The target is an Ig-like C2-type domain of human neurofascin, a cell adhesion protein of the nervous system.

Target sequence: PYWLDEPKNLILAPGEDGRLVCRANGNPKPTVQWMVNGEPLQSAPPNPNREVAGDTIIFRDTQISSRAVYQCNTSNEHGYLLANAFVS

Starting minibinder, 90 residues: SRYRRYLERARRIYRRIMENRDKETPENFLKNVEYLYMMLELYADEIEEAIENGENSEELIEILKKMREMMERLAEIAEEMREKIEAEAQ

The site is a strand surface that includes the target's Val69, Gln71, Tyr80, Leu82, Asn84 and Phe86, bordered by loops carrying Asn37, Gly38, Glu39 and Arg67. The binder meets it mainly with its second helix. All structures and binding effects here come from computation, not measurement. Each candidate is built from and compared with the incumbent, the best design so far.

## Candidate 1

How would you describe the impact of Tyr35→Phe/Met39→Val on binding?

Prediction: Positive, most likely. Binder residue 35, on the second helix, gives up hydrogen bonds to the target's Asn37 and Gly38 backbone, but keeps its broad packing and adds target Met35. Val39 still touches target Asn37 and Val69, though not Gly38. On the first helix, Ile13 gains target Gly38 while Arg9 loses its hydrogen bond to target Asn37. Neither swap can be credited alone, and both enter the incumbent.

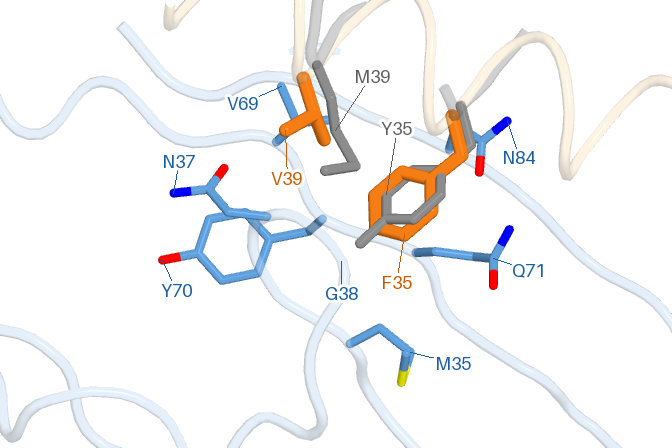
Tyr35→Phe/Met39→Val near target Met35, Asn37, Gly38 and Val69, with old side chains gray, new ones orange and target residues blue. Here and below, any dashes link polar atoms that lie close in one sampled model; a bond that most other predictions lack is treated as absent in the text.

## Candidate 2

If Phe35→Trp/Glu46→Thr went into the binder, would the complex be more or less stable?

Prediction: Less stable. Trp35 loses the target's Val69 and Tyr70, suggesting that the larger ring sits poorly. Thr46 also drops a faint contact with target Arg67, so either swap could be responsible.

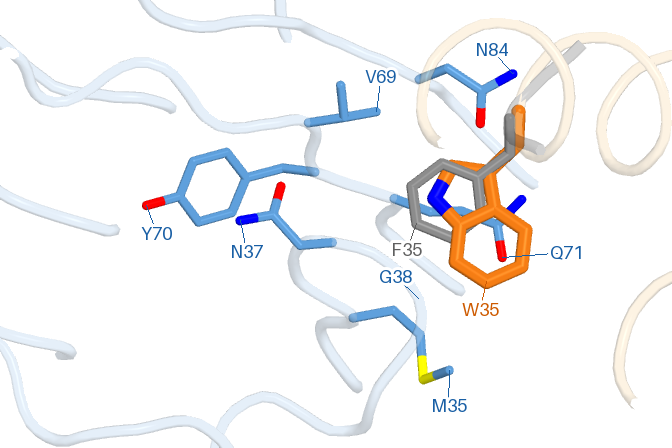
Phe35→Trp near target Met35, Val69, Tyr70 and Gln71.

## Candidate 3

If Asn28→Ala/Val39→Met were adopted, would the pair be worth keeping?

Prediction: No, binding declines. Early in the second helix, the short Ala28 retains target Tyr80 but not Leu82, and the binder's Glu24 loses its hydrogen bond to that tyrosine. Met39 has the same partners as valine, which points toward position 28 without isolating it.

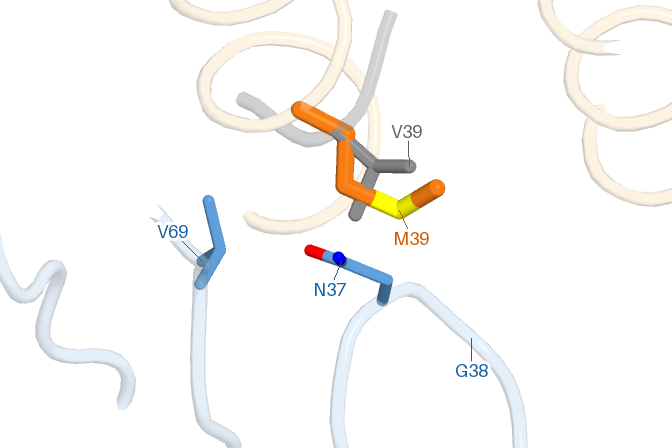
Val39→Met beside target Asn37, Gly38 and Val69.

## Candidate 4

What impact would Glu24→Arg/Met38→Phe have on binding?

Prediction: Strongly negative, most likely. Arg24, in a binder loop, still hydrogen-bonds to target Tyr80 and now packs against it. Phe38, on the second helix, keeps target Val69 and Phe86 but loses Asn84, and target Arg67 trades its salt bridge from binder Glu49 to Asp45. A rigid ring may fit worse than flexible methionine, though the swaps are not separated.

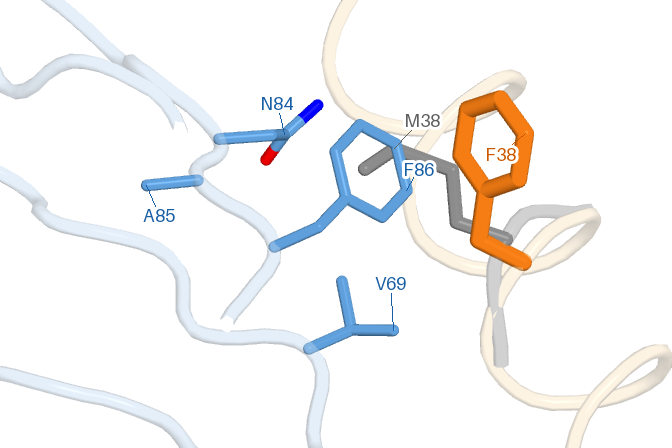
Met38→Phe near target Val69, Asn84, Ala85 and Phe86.

## Candidate 5

With Arg11→Lys, would the complex be more or less stable?

Prediction: About equally stable. Neither side chain at this first-helix position makes lasting contact with the target, and the positive charge is preserved. The incumbent keeps arginine.

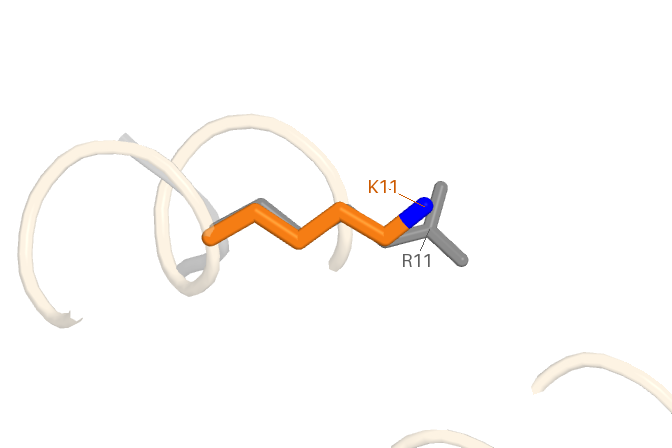
Arg11→Lys, with no target residue close enough to draw.

## Candidate 6

Would Glu34→Asp be worth keeping for binding purposes?

Prediction: Not especially; binding barely changes. The shorter acid still hydrogen-bonds from the second helix to target Asn84, so either length seems to serve. Glutamate stays.

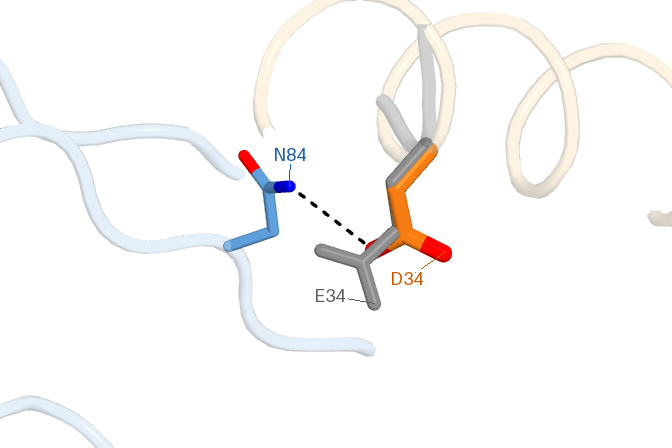
Glu34→Asp beside target Asn84.

## Candidate 7

How would you describe the effect of Leu42→Phe on binding?

Prediction: Negative, most likely. The binder's Leu42 lies against target Arg67, Ala68 and Val69, while phenylalanine reaches only Arg67. A branched aliphatic side chain seems to follow this surface better than a flat ring.

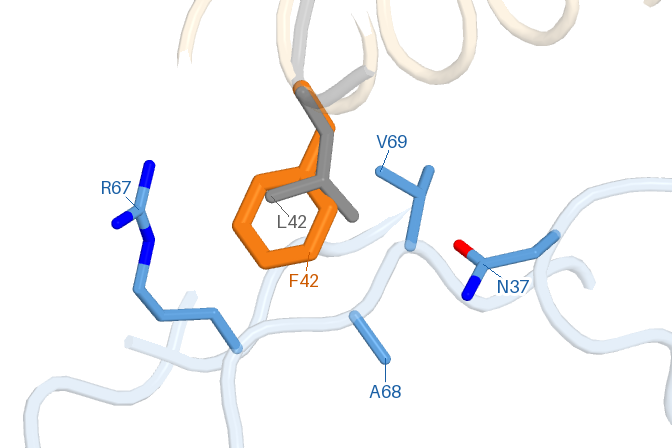
Leu42→Phe near target Arg67, Ala68 and Val69.

## Candidate 8

If Phe35→Ser went in, would the complex gain or lose stability?

Prediction: It loses stability. The binder's ring spans target Met35, Gly38, Val69, Tyr70, Gln71 and Asn84, whereas serine only grazes Val69, Gln71 and Asn84. Binder Leu42 also slips off target Ala68. Serine is probably too small to cover this central patch.

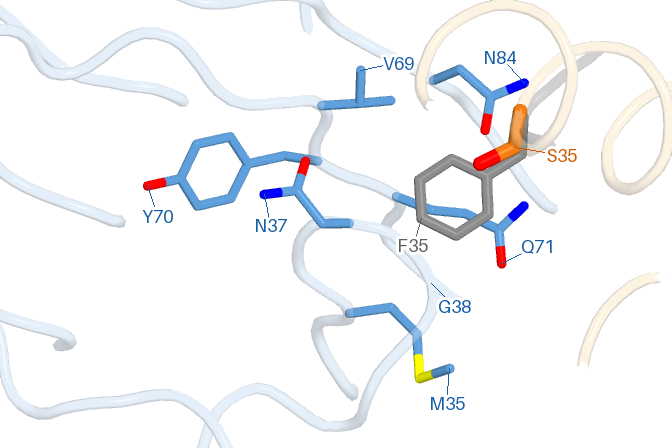
Phe35→Ser near target Gly38, Val69, Gln71 and Asn84.

## Candidate 9

If Asn28→Leu were adopted, would it be worth keeping?

Prediction: Not especially; binding stays much the same. Leucine rests on target Tyr80 and Leu82 just as asparagine does, suggesting that size matters more here than polarity. The incumbent retains asparagine.

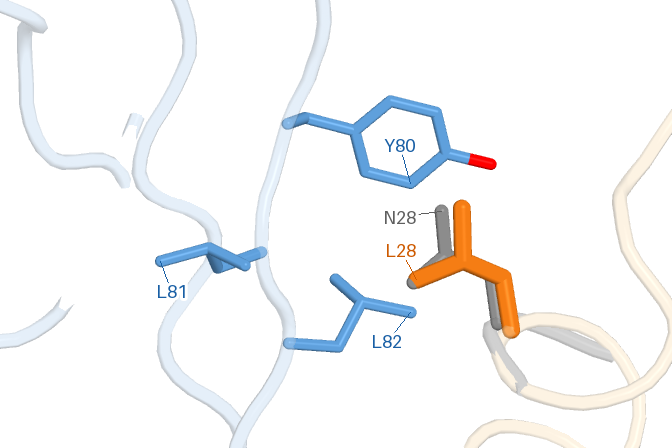
Asn28→Leu beside target Tyr80 and Leu82.

## Candidate 10

What would Met38→Glu do to binding?

Prediction: Weaken it, most likely. Glutamate keeps target Val69 but lets go of Asn84 and Phe86, and binder Asp45 again replaces Glu49 opposite target Arg67. A charged group probably suits this largely nonpolar patch poorly.

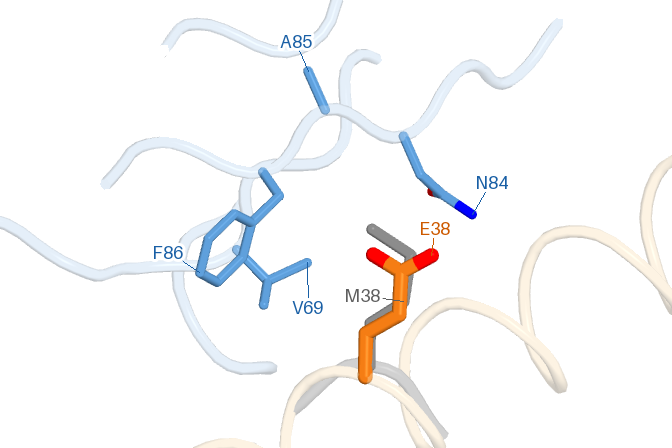
Met38→Glu near target Val69, Asn84 and Phe86.

## Candidate 11

Would Met38→Tyr make the complex more or less stable?

Prediction: Less stable. Tyrosine also holds only target Val69, the same salt bridge shifts, and binder Val39 loses its own contact with Val69. Since both a ring and an acid fall short, methionine's combination of flexibility and nonpolar character is probably what fits.

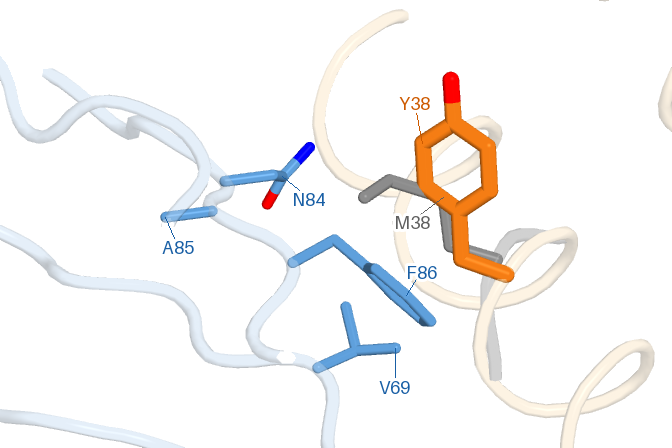
Met38→Tyr near target Val69, Asn84 and Phe86.

## Candidate 12

Would Arg9→Glu/Glu24→Leu be worth adopting?

Prediction: No, binding declines sharply. The binder's Arg9 rests against target Glu39, so glutamate there brings like charges together. Leu24 cannot hydrogen-bond through its side chain and merely brushes target Tyr80. Both changes plausibly hurt, in unknown proportions.

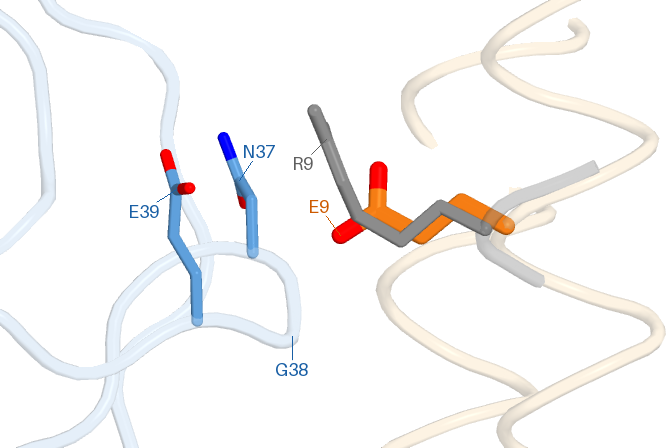
Arg9→Glu near target Asn37, Gly38 and Glu39.

## Candidate 13

How would you describe the impact of Ile13→His/Phe35→Ser?

Prediction: Negative for binding, most likely. His13 hardly reaches target Gly38, which isoleucine packs against, and Ser35 again gives up the ring's broad contact. Serine is unfavorable by itself, so histidine's contribution is unclear.

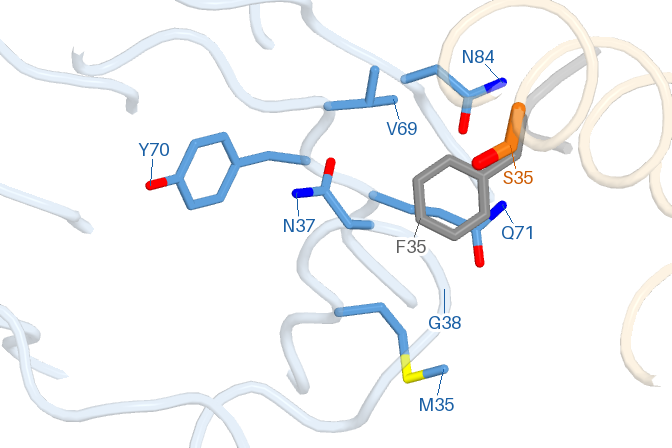
Phe35→Ser near target Met35, Gly38, Val69 and Tyr70.

## Candidate 14

If Glu46→Leu went into the binder, would the complex be more or less stable?

Prediction: More stable. Both side chains only skim target Arg67, so the contacts do not explain the gain. Leucine's preference for helices might steady the second helix, but that is conjecture. This candidate becomes the incumbent.

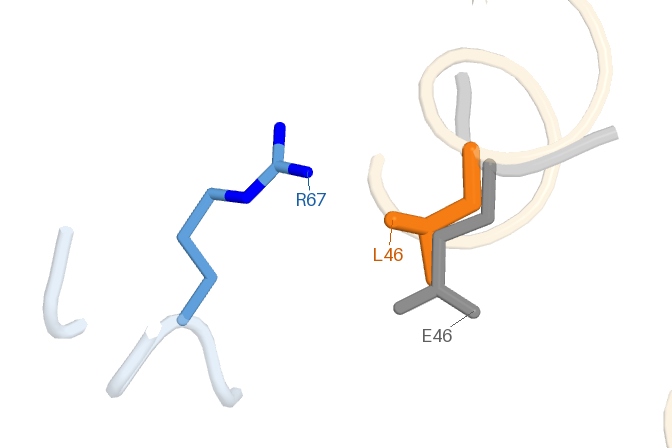
Glu46→Leu near target Arg67.

## Candidate 15

Would Phe35→Tyr/Leu46→Val be worth keeping for binding purposes?

Prediction: Not especially; binding barely moves. Tyr35 hydrogen-bonds to the target's Gly38 backbone but loses Met35, while Val46 stays at the fringe of target Arg67. Binder Arg9 gains a hydrogen bond to target Asn37 and a salt bridge to Glu39, with no net benefit. Either ring seems workable, although the swaps could offset each other. The incumbent stands.

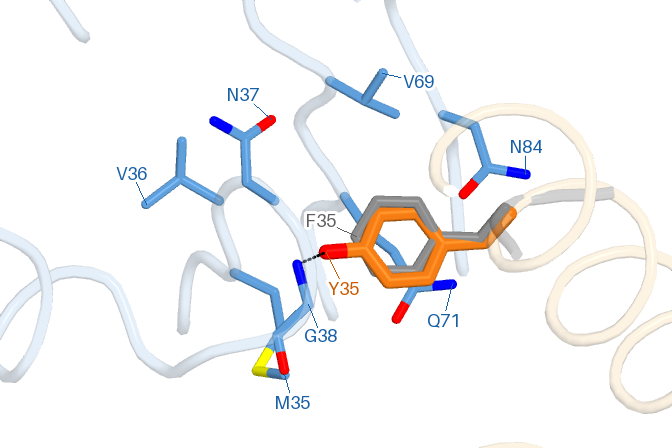
Phe35→Tyr near target Met35, Gly38, Val69 and Gln71.

## Candidate 16

What impact would Val39→Ser have on binding?

Prediction: Negative, most likely. Serine keeps target Asn37 but loses Val69, and neighboring binder Met38 loses target Ala85. The small polar side chain probably cannot replace valine's nonpolar packing.

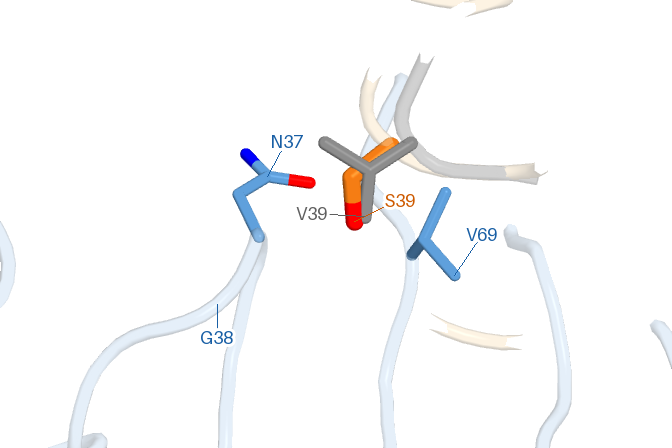
Val39→Ser beside target Asn37, Gly38 and Val69.

## Candidate 17

With Tyr43→Phe, would the complex be more or less stable?

Prediction: More stable. On the second helix, tyrosine scarcely meets target Asn37, whereas phenylalanine packs against it, perhaps because losing the hydroxyl lets the ring settle closer. Binder Arg9 also engages target Asn37, Gly38 and Glu39, though those contacts bring no net gain in candidate 15. The swap joins the incumbent.

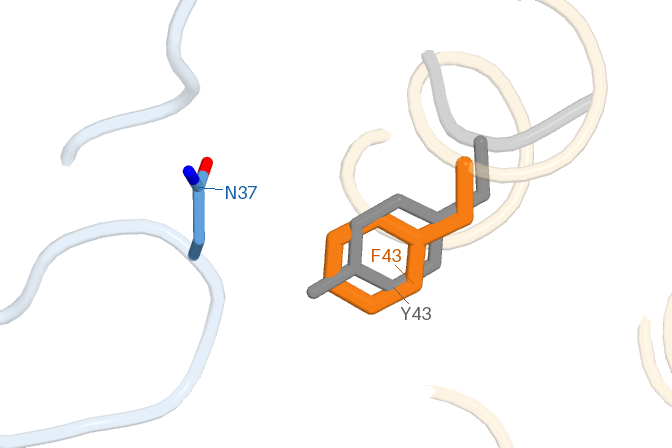
Tyr43→Phe beside target Asn37.

## What the predictions favor

The best design carries Tyr35→Phe/Met39→Val/Tyr43→Phe/Glu46→Leu. It is predicted to bind far better than the start, with a confidently modelled interface.

Final sequence: SRYRRYLERARRIYRRIMENRDKETPENFLKNVEFLYMVLELFADLIEEAIENGENSEELIEILKKMREMMERLAEIAEEMREKIEAEAQ

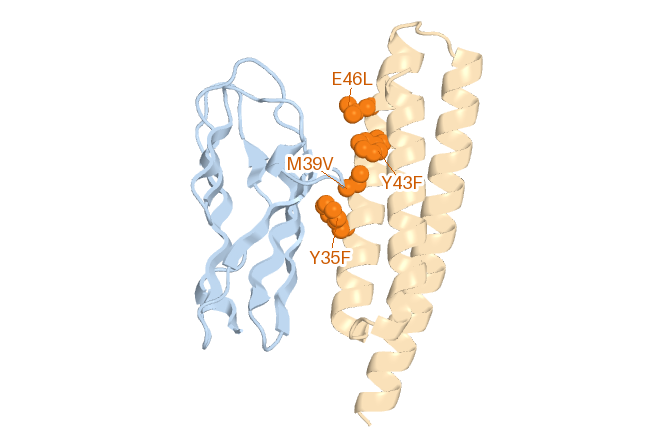
The final complex, with the target pale blue, the binder pale orange and side chains that differ from the start as orange spheres.

The predictions favor a nonpolar face on the binder's second helix, centered on target Val69. That means phenylalanine or perhaps tyrosine at binder position 35, flexible methionine at 38, valine at 39 and leucine at 42. Phenylalanine at 43 covers target Asn37, and leucine at 46 helps for reasons the contacts leave open.

Around this core, the favored design places Arg9 against target Glu39, Glu49 against target Arg67, and a hydrogen-bonding residue at 24 beside target Tyr80. Binder position 28 accepts asparagine or leucine, and 34 accepts either acid.

The predictions disfavor serine at binder positions 35 and 39, tyrosine or glutamate at 38, and phenylalanine at 42. Tryptophan at 35, phenylalanine at 38, alanine at 28, leucine at 24 and an acid at 9 are also suspect, though each appears only alongside another swap.